The target is a DUF2442 domain-containing protein from a Chitinophagaceae bacterium.

Target sequence: MQIQFIRAVQFSLLIKLDGRLREFNFRKIRNSEVETFSVNVCNERGDRIFFDMKKLDSSWDFTPSNLPGWIEQNKKVIRQAVEDELPNW

Starting binder sequence: MIEEEYDRRQNYYYRAVFYFFRGGYDRDDLLRAQRLMRRWYNYVVPLLRRALEEEGEELDEEEEEDIRLLLRYANRQYRRYSNMIADLLAQQ

All structures and binding outcomes described here are computed predictions, not measurements.

## Round 1: Met1Tyr

Met1Tyr, at the binder's N-terminus, is predicted to be tolerated, with no clear gain. The methionine only grazes the target's Gln2 and Gln4, and the tyrosine finds no lasting contact, so there seems little to lose. The starting design remains the baseline.

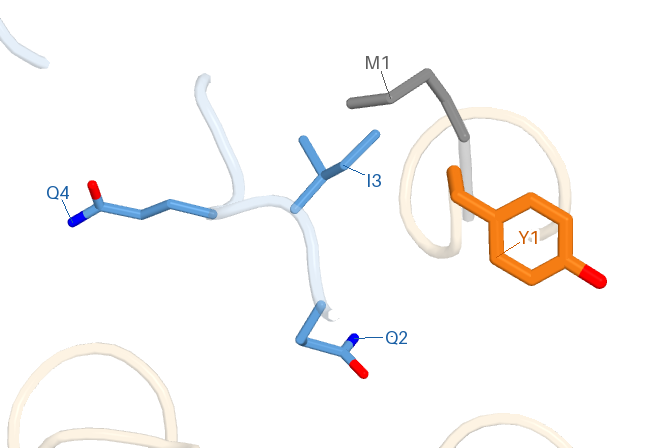
Met1Tyr near target Gln2, Ile3 and Gln4, with the old side chain gray, the new one orange and target residues blue. Dashes in these pictures mark polar contacts in a single prediction; only those that persist from model to model count as bonds in the text.

## Round 2: Tyr14Gln

With Tyr14Gln, in the binder's first helix, the modelled interaction gets weaker. The tyrosine hydrogen-bonds to target Asn40 and lies against target Arg48. Glutamine stays against Arg48 and adds a backbone hydrogen bond to it, but loses Asn40. The ring's reach and flat surface probably suit this site better, and Tyr14 stays.

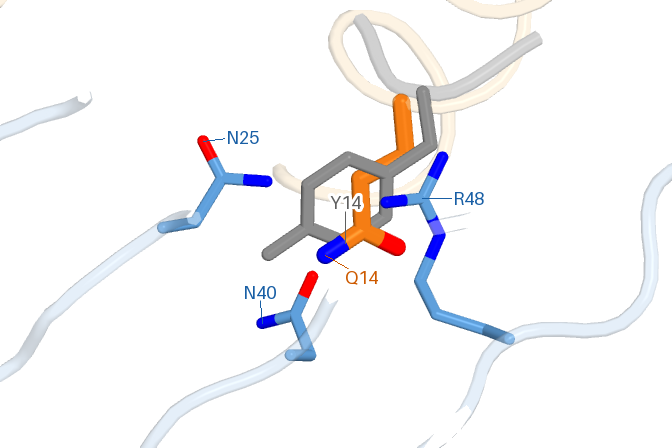
Tyr14Gln with target Asn25, Asn40 and Arg48.

## Round 3: Glu3Thr

Glu3Thr, early in the first helix, leaves predicted binding about the same. The glutamate touches target Phe5, hydrogen-bonds to the backbone of target Ile6 and forms a salt bridge with target Arg27. Threonine keeps the hydrogen bond and rests against Ile6, losing the other contacts. The charge appears dispensable, but the baseline stands.

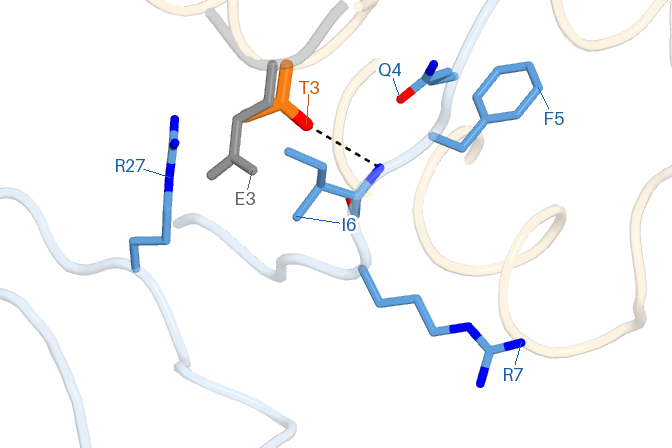
Glu3Thr beside target Gln4, Phe5, Ile6, Arg7 and Arg27.

## Round 4: Tyr73Asp

Tyr73Asp, in the binder's third helix, is predicted to be severely damaging and is dropped. The tyrosine lies across Gln10 and Phe11 of a target strand and hydrogen-bonds to Ser12 on the same strand. With aspartate, the binder cannot be placed reliably. A short, charged side chain presumably cannot replace the ring's broad contact.

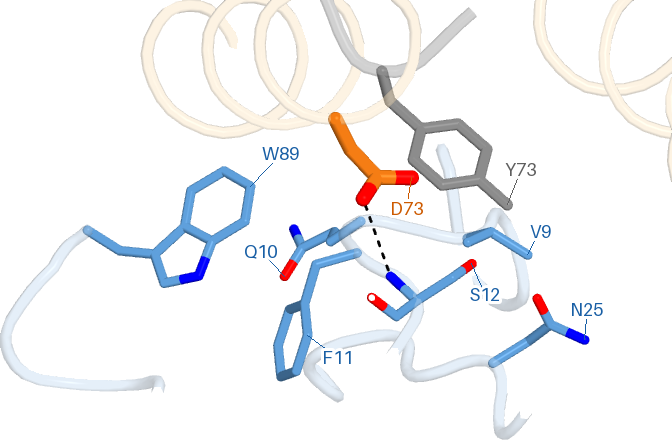
Tyr73Asp among target Val9, Gln10, Phe11, Ser12, Asn25 and Trp89.

## Round 5: Asp66Glu

Asp66Glu, also in the third helix, is computed to be neutral and is not kept. Both acids form a salt bridge with target Arg30 and touch target Ala8, while the longer glutamate trades target Phe5 for Val9. Binder Glu62 loses its hold on Arg30. Either length seems adequate for pairing with this arginine.

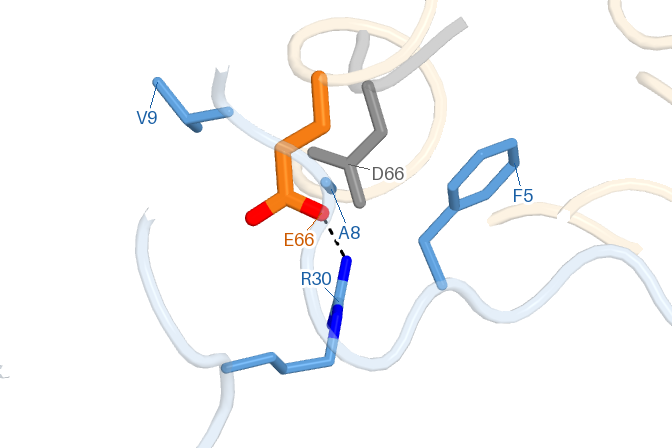
Asp66Glu with target Phe5, Ala8, Val9 and Arg30.

## Round 6: Met1Ser

Met1Ser gives a better predicted binder and becomes the baseline. Where methionine brushes the target's Gln2 and Gln4, serine settles against Gln4. A small polar residue may fit this end of the chain more easily than methionine or tyrosine, although so modest a contact does not fully explain the gain.

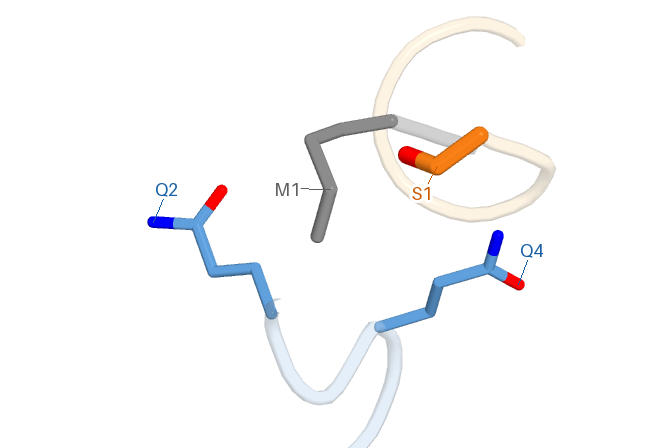
Met1Ser next to target Gln2 and Gln4.

## Round 7: Tyr13Lys

The Tyr13Lys variant, changed in the first helix, is less likely to bind, by the model, and is set aside. Tyrosine both leans on target Glu23 and hydrogen-bonds to it. Lysine forms a salt bridge with Glu23 and a hydrogen bond to target Asn25, while binder Tyr81 loses its packing against Glu23. An exposed charge pair competes with water and may not repay the loss of aromatic contact.

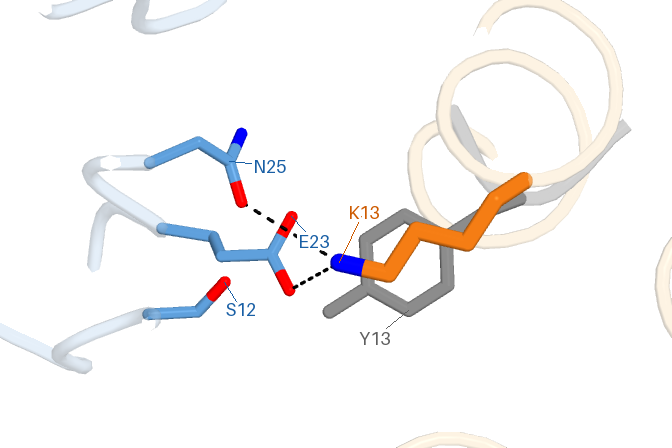
Tyr13Lys facing target Ser12, Glu23 and Asn25.

## Round 8: Tyr6Met and Phe18Leu

Together, Tyr6Met and Phe18Leu are computed to be highly unfavorable, and neither is kept. In the baseline's first helix, Tyr6 touches and hydrogen-bonds to target Gln10, and Phe18 rests on target Arg45 and Gly46. With both rings replaced by non-aromatic side chains, the model finds no trustworthy arrangement of the complex. This round cannot apportion the damage between them.

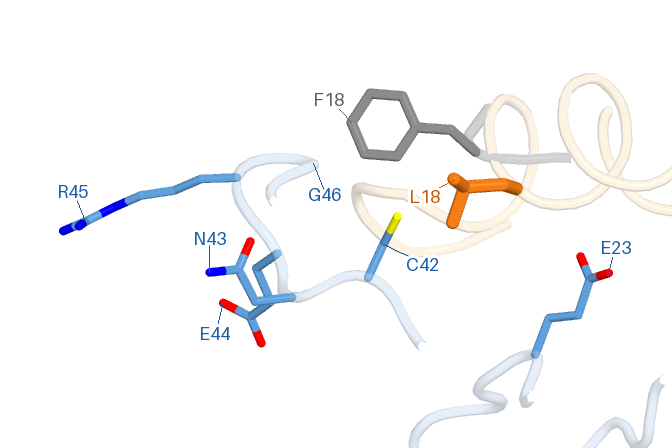
Phe18Leu near target Glu23, Cys42, Asn43, Glu44, Arg45 and Gly46.

## Round 9: Leu70Thr

Leu70Thr, in the third helix, is predicted to be tolerated without improving on the baseline. Leucine contacts target Phe5 and Gln10, while the smaller threonine retains only Phe5. Elsewhere, binder Ile2 and Glu3 gain backbone hydrogen bonds to the target's N-terminus, and binder Glu62 loses its salt bridge to target Arg30. These shifts may cancel out, and Leu70 remains.

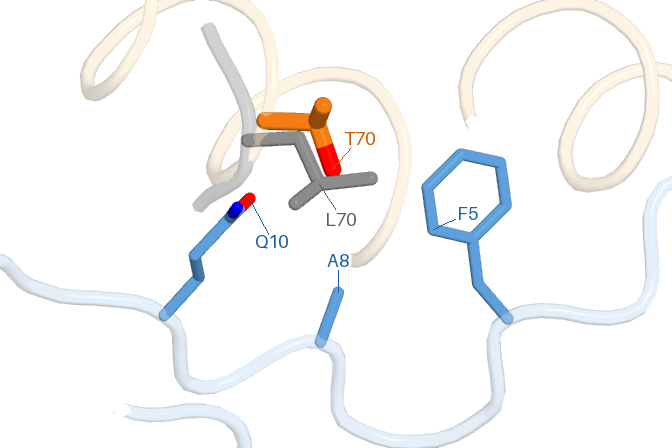
Leu70Thr with target Phe5, Ala8 and Gln10.

## Round 10: Leu69Ala and Arg72Gln

Combining Leu69Ala and Arg72Gln in the third helix yields a poorer predicted binder, so both are discarded. Leu69 only skims target Ala8, Val9 and Trp89, whereas Arg72 lies against Trp89 and hydrogen-bonds to the backbone of target Asn88. Neither shorter replacement holds a contact. Arginine pairs well with aromatic rings, making its loss a plausible cause, but neither mutation is tested alone.

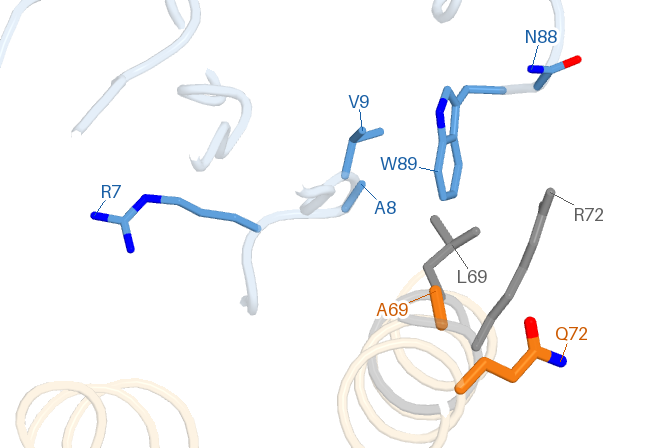
Leu69Ala and Arg72Gln near target Arg7, Ala8, Val9, Asn88 and Trp89.

## Round 11: Tyr73Ile

With Tyr73Ile, the modelled interaction gets much weaker, and the baseline is unchanged. The tyrosine's contacts with target Gln10, Phe11 and Ser12 give way to a complex that the model cannot settle. Taken with the aspartate result, this suggests that hydrophobicity alone is insufficient: the site probably needs a long, flat side chain, perhaps with a polar tip.

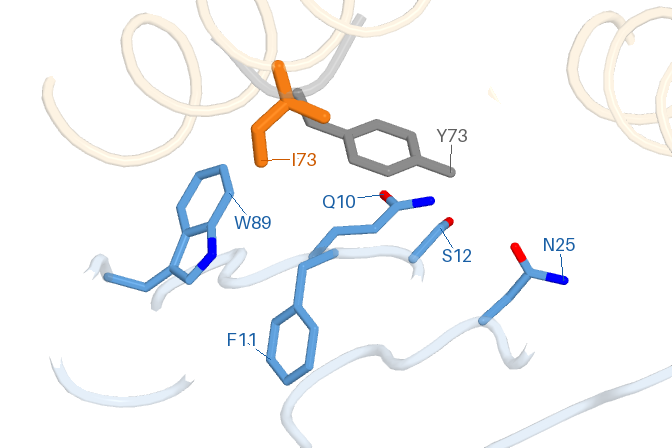
Tyr73Ile, with the variant laid onto the earlier design's pose, beside target Gln10, Phe11, Ser12, Asn25 and Trp89.

## Round 12: Ile2Leu

Ile2Leu, at the start of the first helix, is predicted to be advantageous and joins Ser1 in the baseline. Isoleucine makes only glancing contact with target Phe5. Leucine nestles against target Met1, Ile3 and Phe5, and its backbone hydrogen-bonds to that of target Gln2. Binder Glu3 and Asp7 also gain salt bridges to target Arg7. Leucine branches farther from the backbone, which may help it fit this hydrophobic stretch.

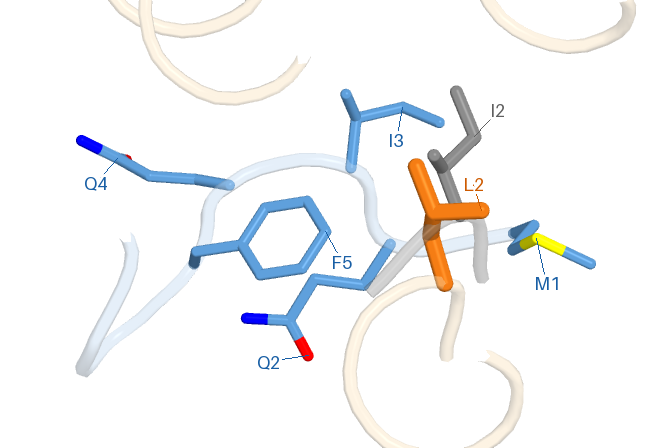
Ile2Leu against target Met1, Gln2, Ile3, Gln4 and Phe5.

## Round 13: Asp7Pro

Asp7Pro makes the binder far less likely to bind, by the model, and is rejected. Aspartate forms salt bridges with target Arg7 and Arg27, while proline has no stable contact. Binder Leu2 and Glu3 also lose hydrogen bonds to the target's backbone. Proline lacks the amide hydrogen that a helix relies on, so distortion of the first helix may add to the cost of the lost charge.

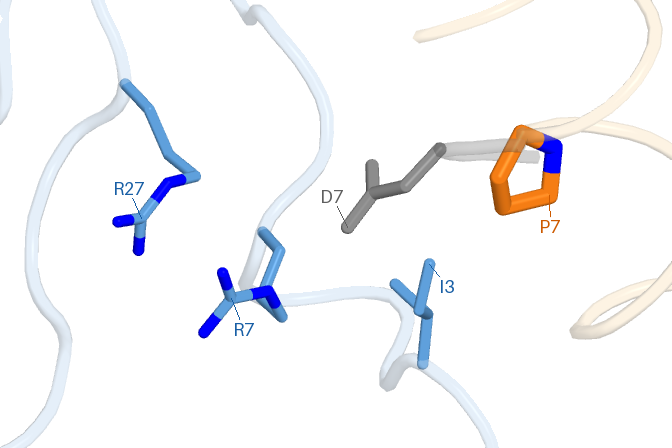
Asp7Pro with target Ile3, Arg7 and Arg27.

## Round 14: Tyr13Lys

On the baseline containing Leu2, Tyr13Lys is again computed to be unfavorable. Lysine replaces the ring's contact and hydrogen bond at target Glu23 with a salt bridge, and hydrogen-bonds to target Ser12 and Asn25. Binder Glu3, meanwhile, loses hydrogen bonds to the target's backbone. Added polar contacts still seem a poor trade for the ring, so Tyr13 stays.

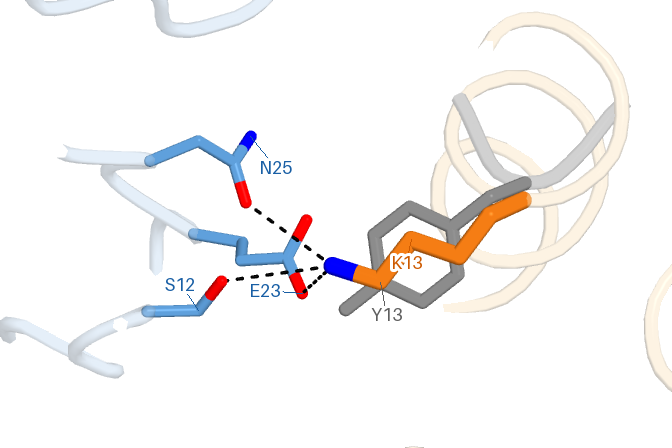
Tyr13Lys in the Leu2 background, with target Ser12, Glu23 and Asn25.

## Round 15: Tyr73Asp

Tyr73Asp on this baseline gives a much poorer predicted binder and is not adopted. This time the aspartate can be placed, and it hydrogen-bonds to target Gln10. It neither covers target Gln10 and Phe11 nor reaches Ser12 as tyrosine does, which supports the idea that the ring's size and shape matter.

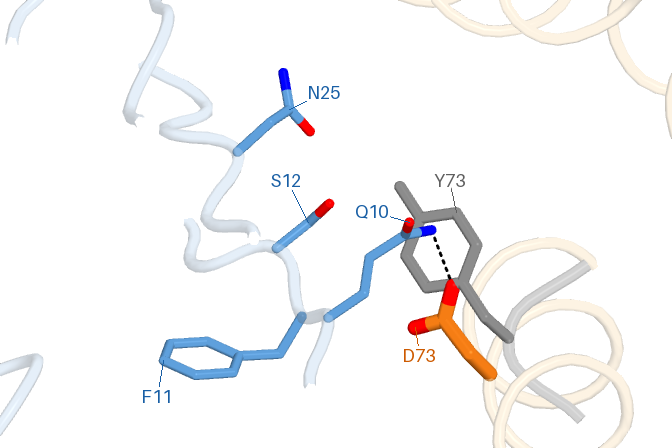
Tyr73Asp in the Leu2 background, with target Gln10, Phe11, Ser12 and Asn25.

## Round 16: Glu3Gln and Phe21Leu

With Glu3Gln and Phe21Leu, both in the first helix, the modelled interaction gets stronger, and the pair enters the baseline. Glutamine keeps only the contact with target Ile6, giving up the target's Phe5, the hydrogen bonds to its backbone and the salt bridges to its Arg7 and Arg27. The new leucine touches target Leu14 and Leu21, just as phenylalanine does. Farther away, binder Arg72 regains target Asn88 and Trp89. The local contacts do not explain the gain, and neither mutation can be credited alone.

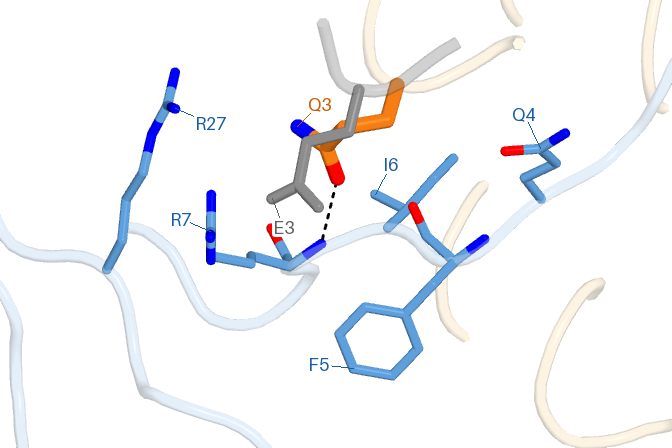
Glu3Gln beside target Gln4, Phe5, Ile6, Arg7 and Arg27.

## Round 17: Tyr6Ser

Tyr6Ser is predicted to be very damaging, so Tyr6 stays. The tyrosine hydrogen-bonds to target Gln10, and with serine no dependable binding position emerges. Serine also has a hydroxyl, but probably holds it too close to the helix to span the gap. Losing Tyr6 could therefore account for round 8 as well, though the role of binder Phe18 remains unresolved.

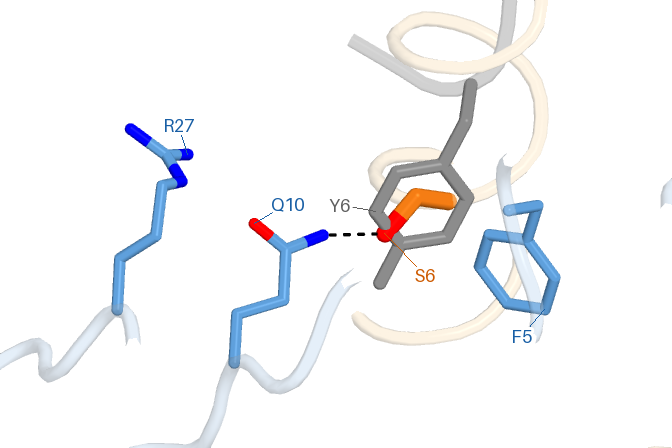
Tyr6Ser with target Phe5, Gln10 and Arg27.

## Round 18: Tyr14Val and Arg80Lys

Tyr14Val with Arg80Lys is computed to be strongly unfavorable, and neither is retained. Valine loses the tyrosine's hydrogen bond to target Asn40 and hardly reaches target Arg48. In the third helix, lysine preserves arginine's charge but not its hydrogen bond to the backbone of target Ser12. Round 2 suggests that removing Tyr14 contributes, but the share of each mutation is unknown.

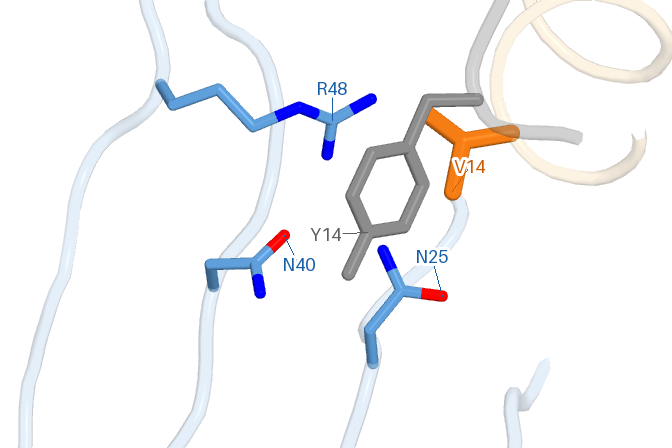
Tyr14Val with target Asn25, Asn40 and Arg48.

## The final design and the target's preferences

The best design comes from round 16 and carries Met1Ser, Ile2Leu, Glu3Gln and Phe21Leu. It is a far better predicted binder than the start, with a confidently modelled interface.

Final binder sequence: SLQEEYDRRQNYYYRAVFYFLRGGYDRDDLLRAQRLMRRWYNYVVPLLRRALEEEGEELDEEEEEDIRLLLRYANRQYRRYSNMIADLLAQQ

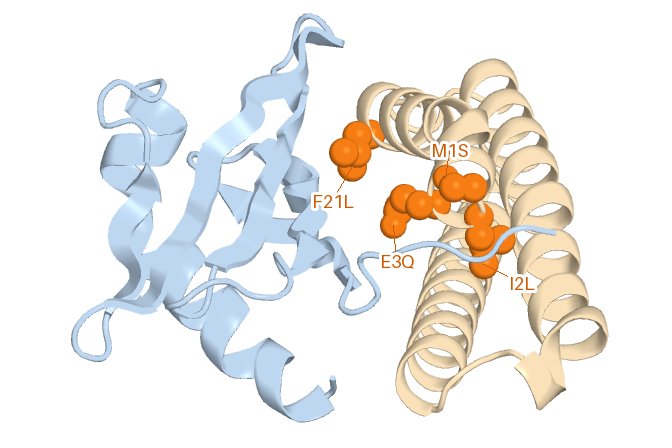
The final complex, with the target pale blue, the binder pale orange and side chains that differ from the start as orange spheres.

Above all, the predictions favor binder tyrosines that reach the target's strands and hydrogen-bond there: Tyr73 across Gln10, Phe11 and Ser12, Tyr6 at Gln10, Tyr13 at Glu23, and Tyr14 at Asn40 and Arg48. Replacing Tyr73 or Tyr6 has a large predicted cost, and replacing Tyr13 or Tyr14 a clear one.

Around this core, they favor a small serine at binder position 1 and a leucine at position 2, against the target's hydrophobic N-terminal stretch. Binder Asp7 pairs with target Arg27, and either acid at position 66 suits target Arg30. Binder position 3 needs no charge, position 70 tolerates threonine, and leucine at 21 can cover the target's Leu14 and Leu21. Binder Phe18, Arg72 and Arg80 look worth keeping, though each is changed only alongside another residue.

The predictions argue against shortening the tyrosines, exchanging Tyr13 for a charge pair, or placing proline at position 7 in the first helix.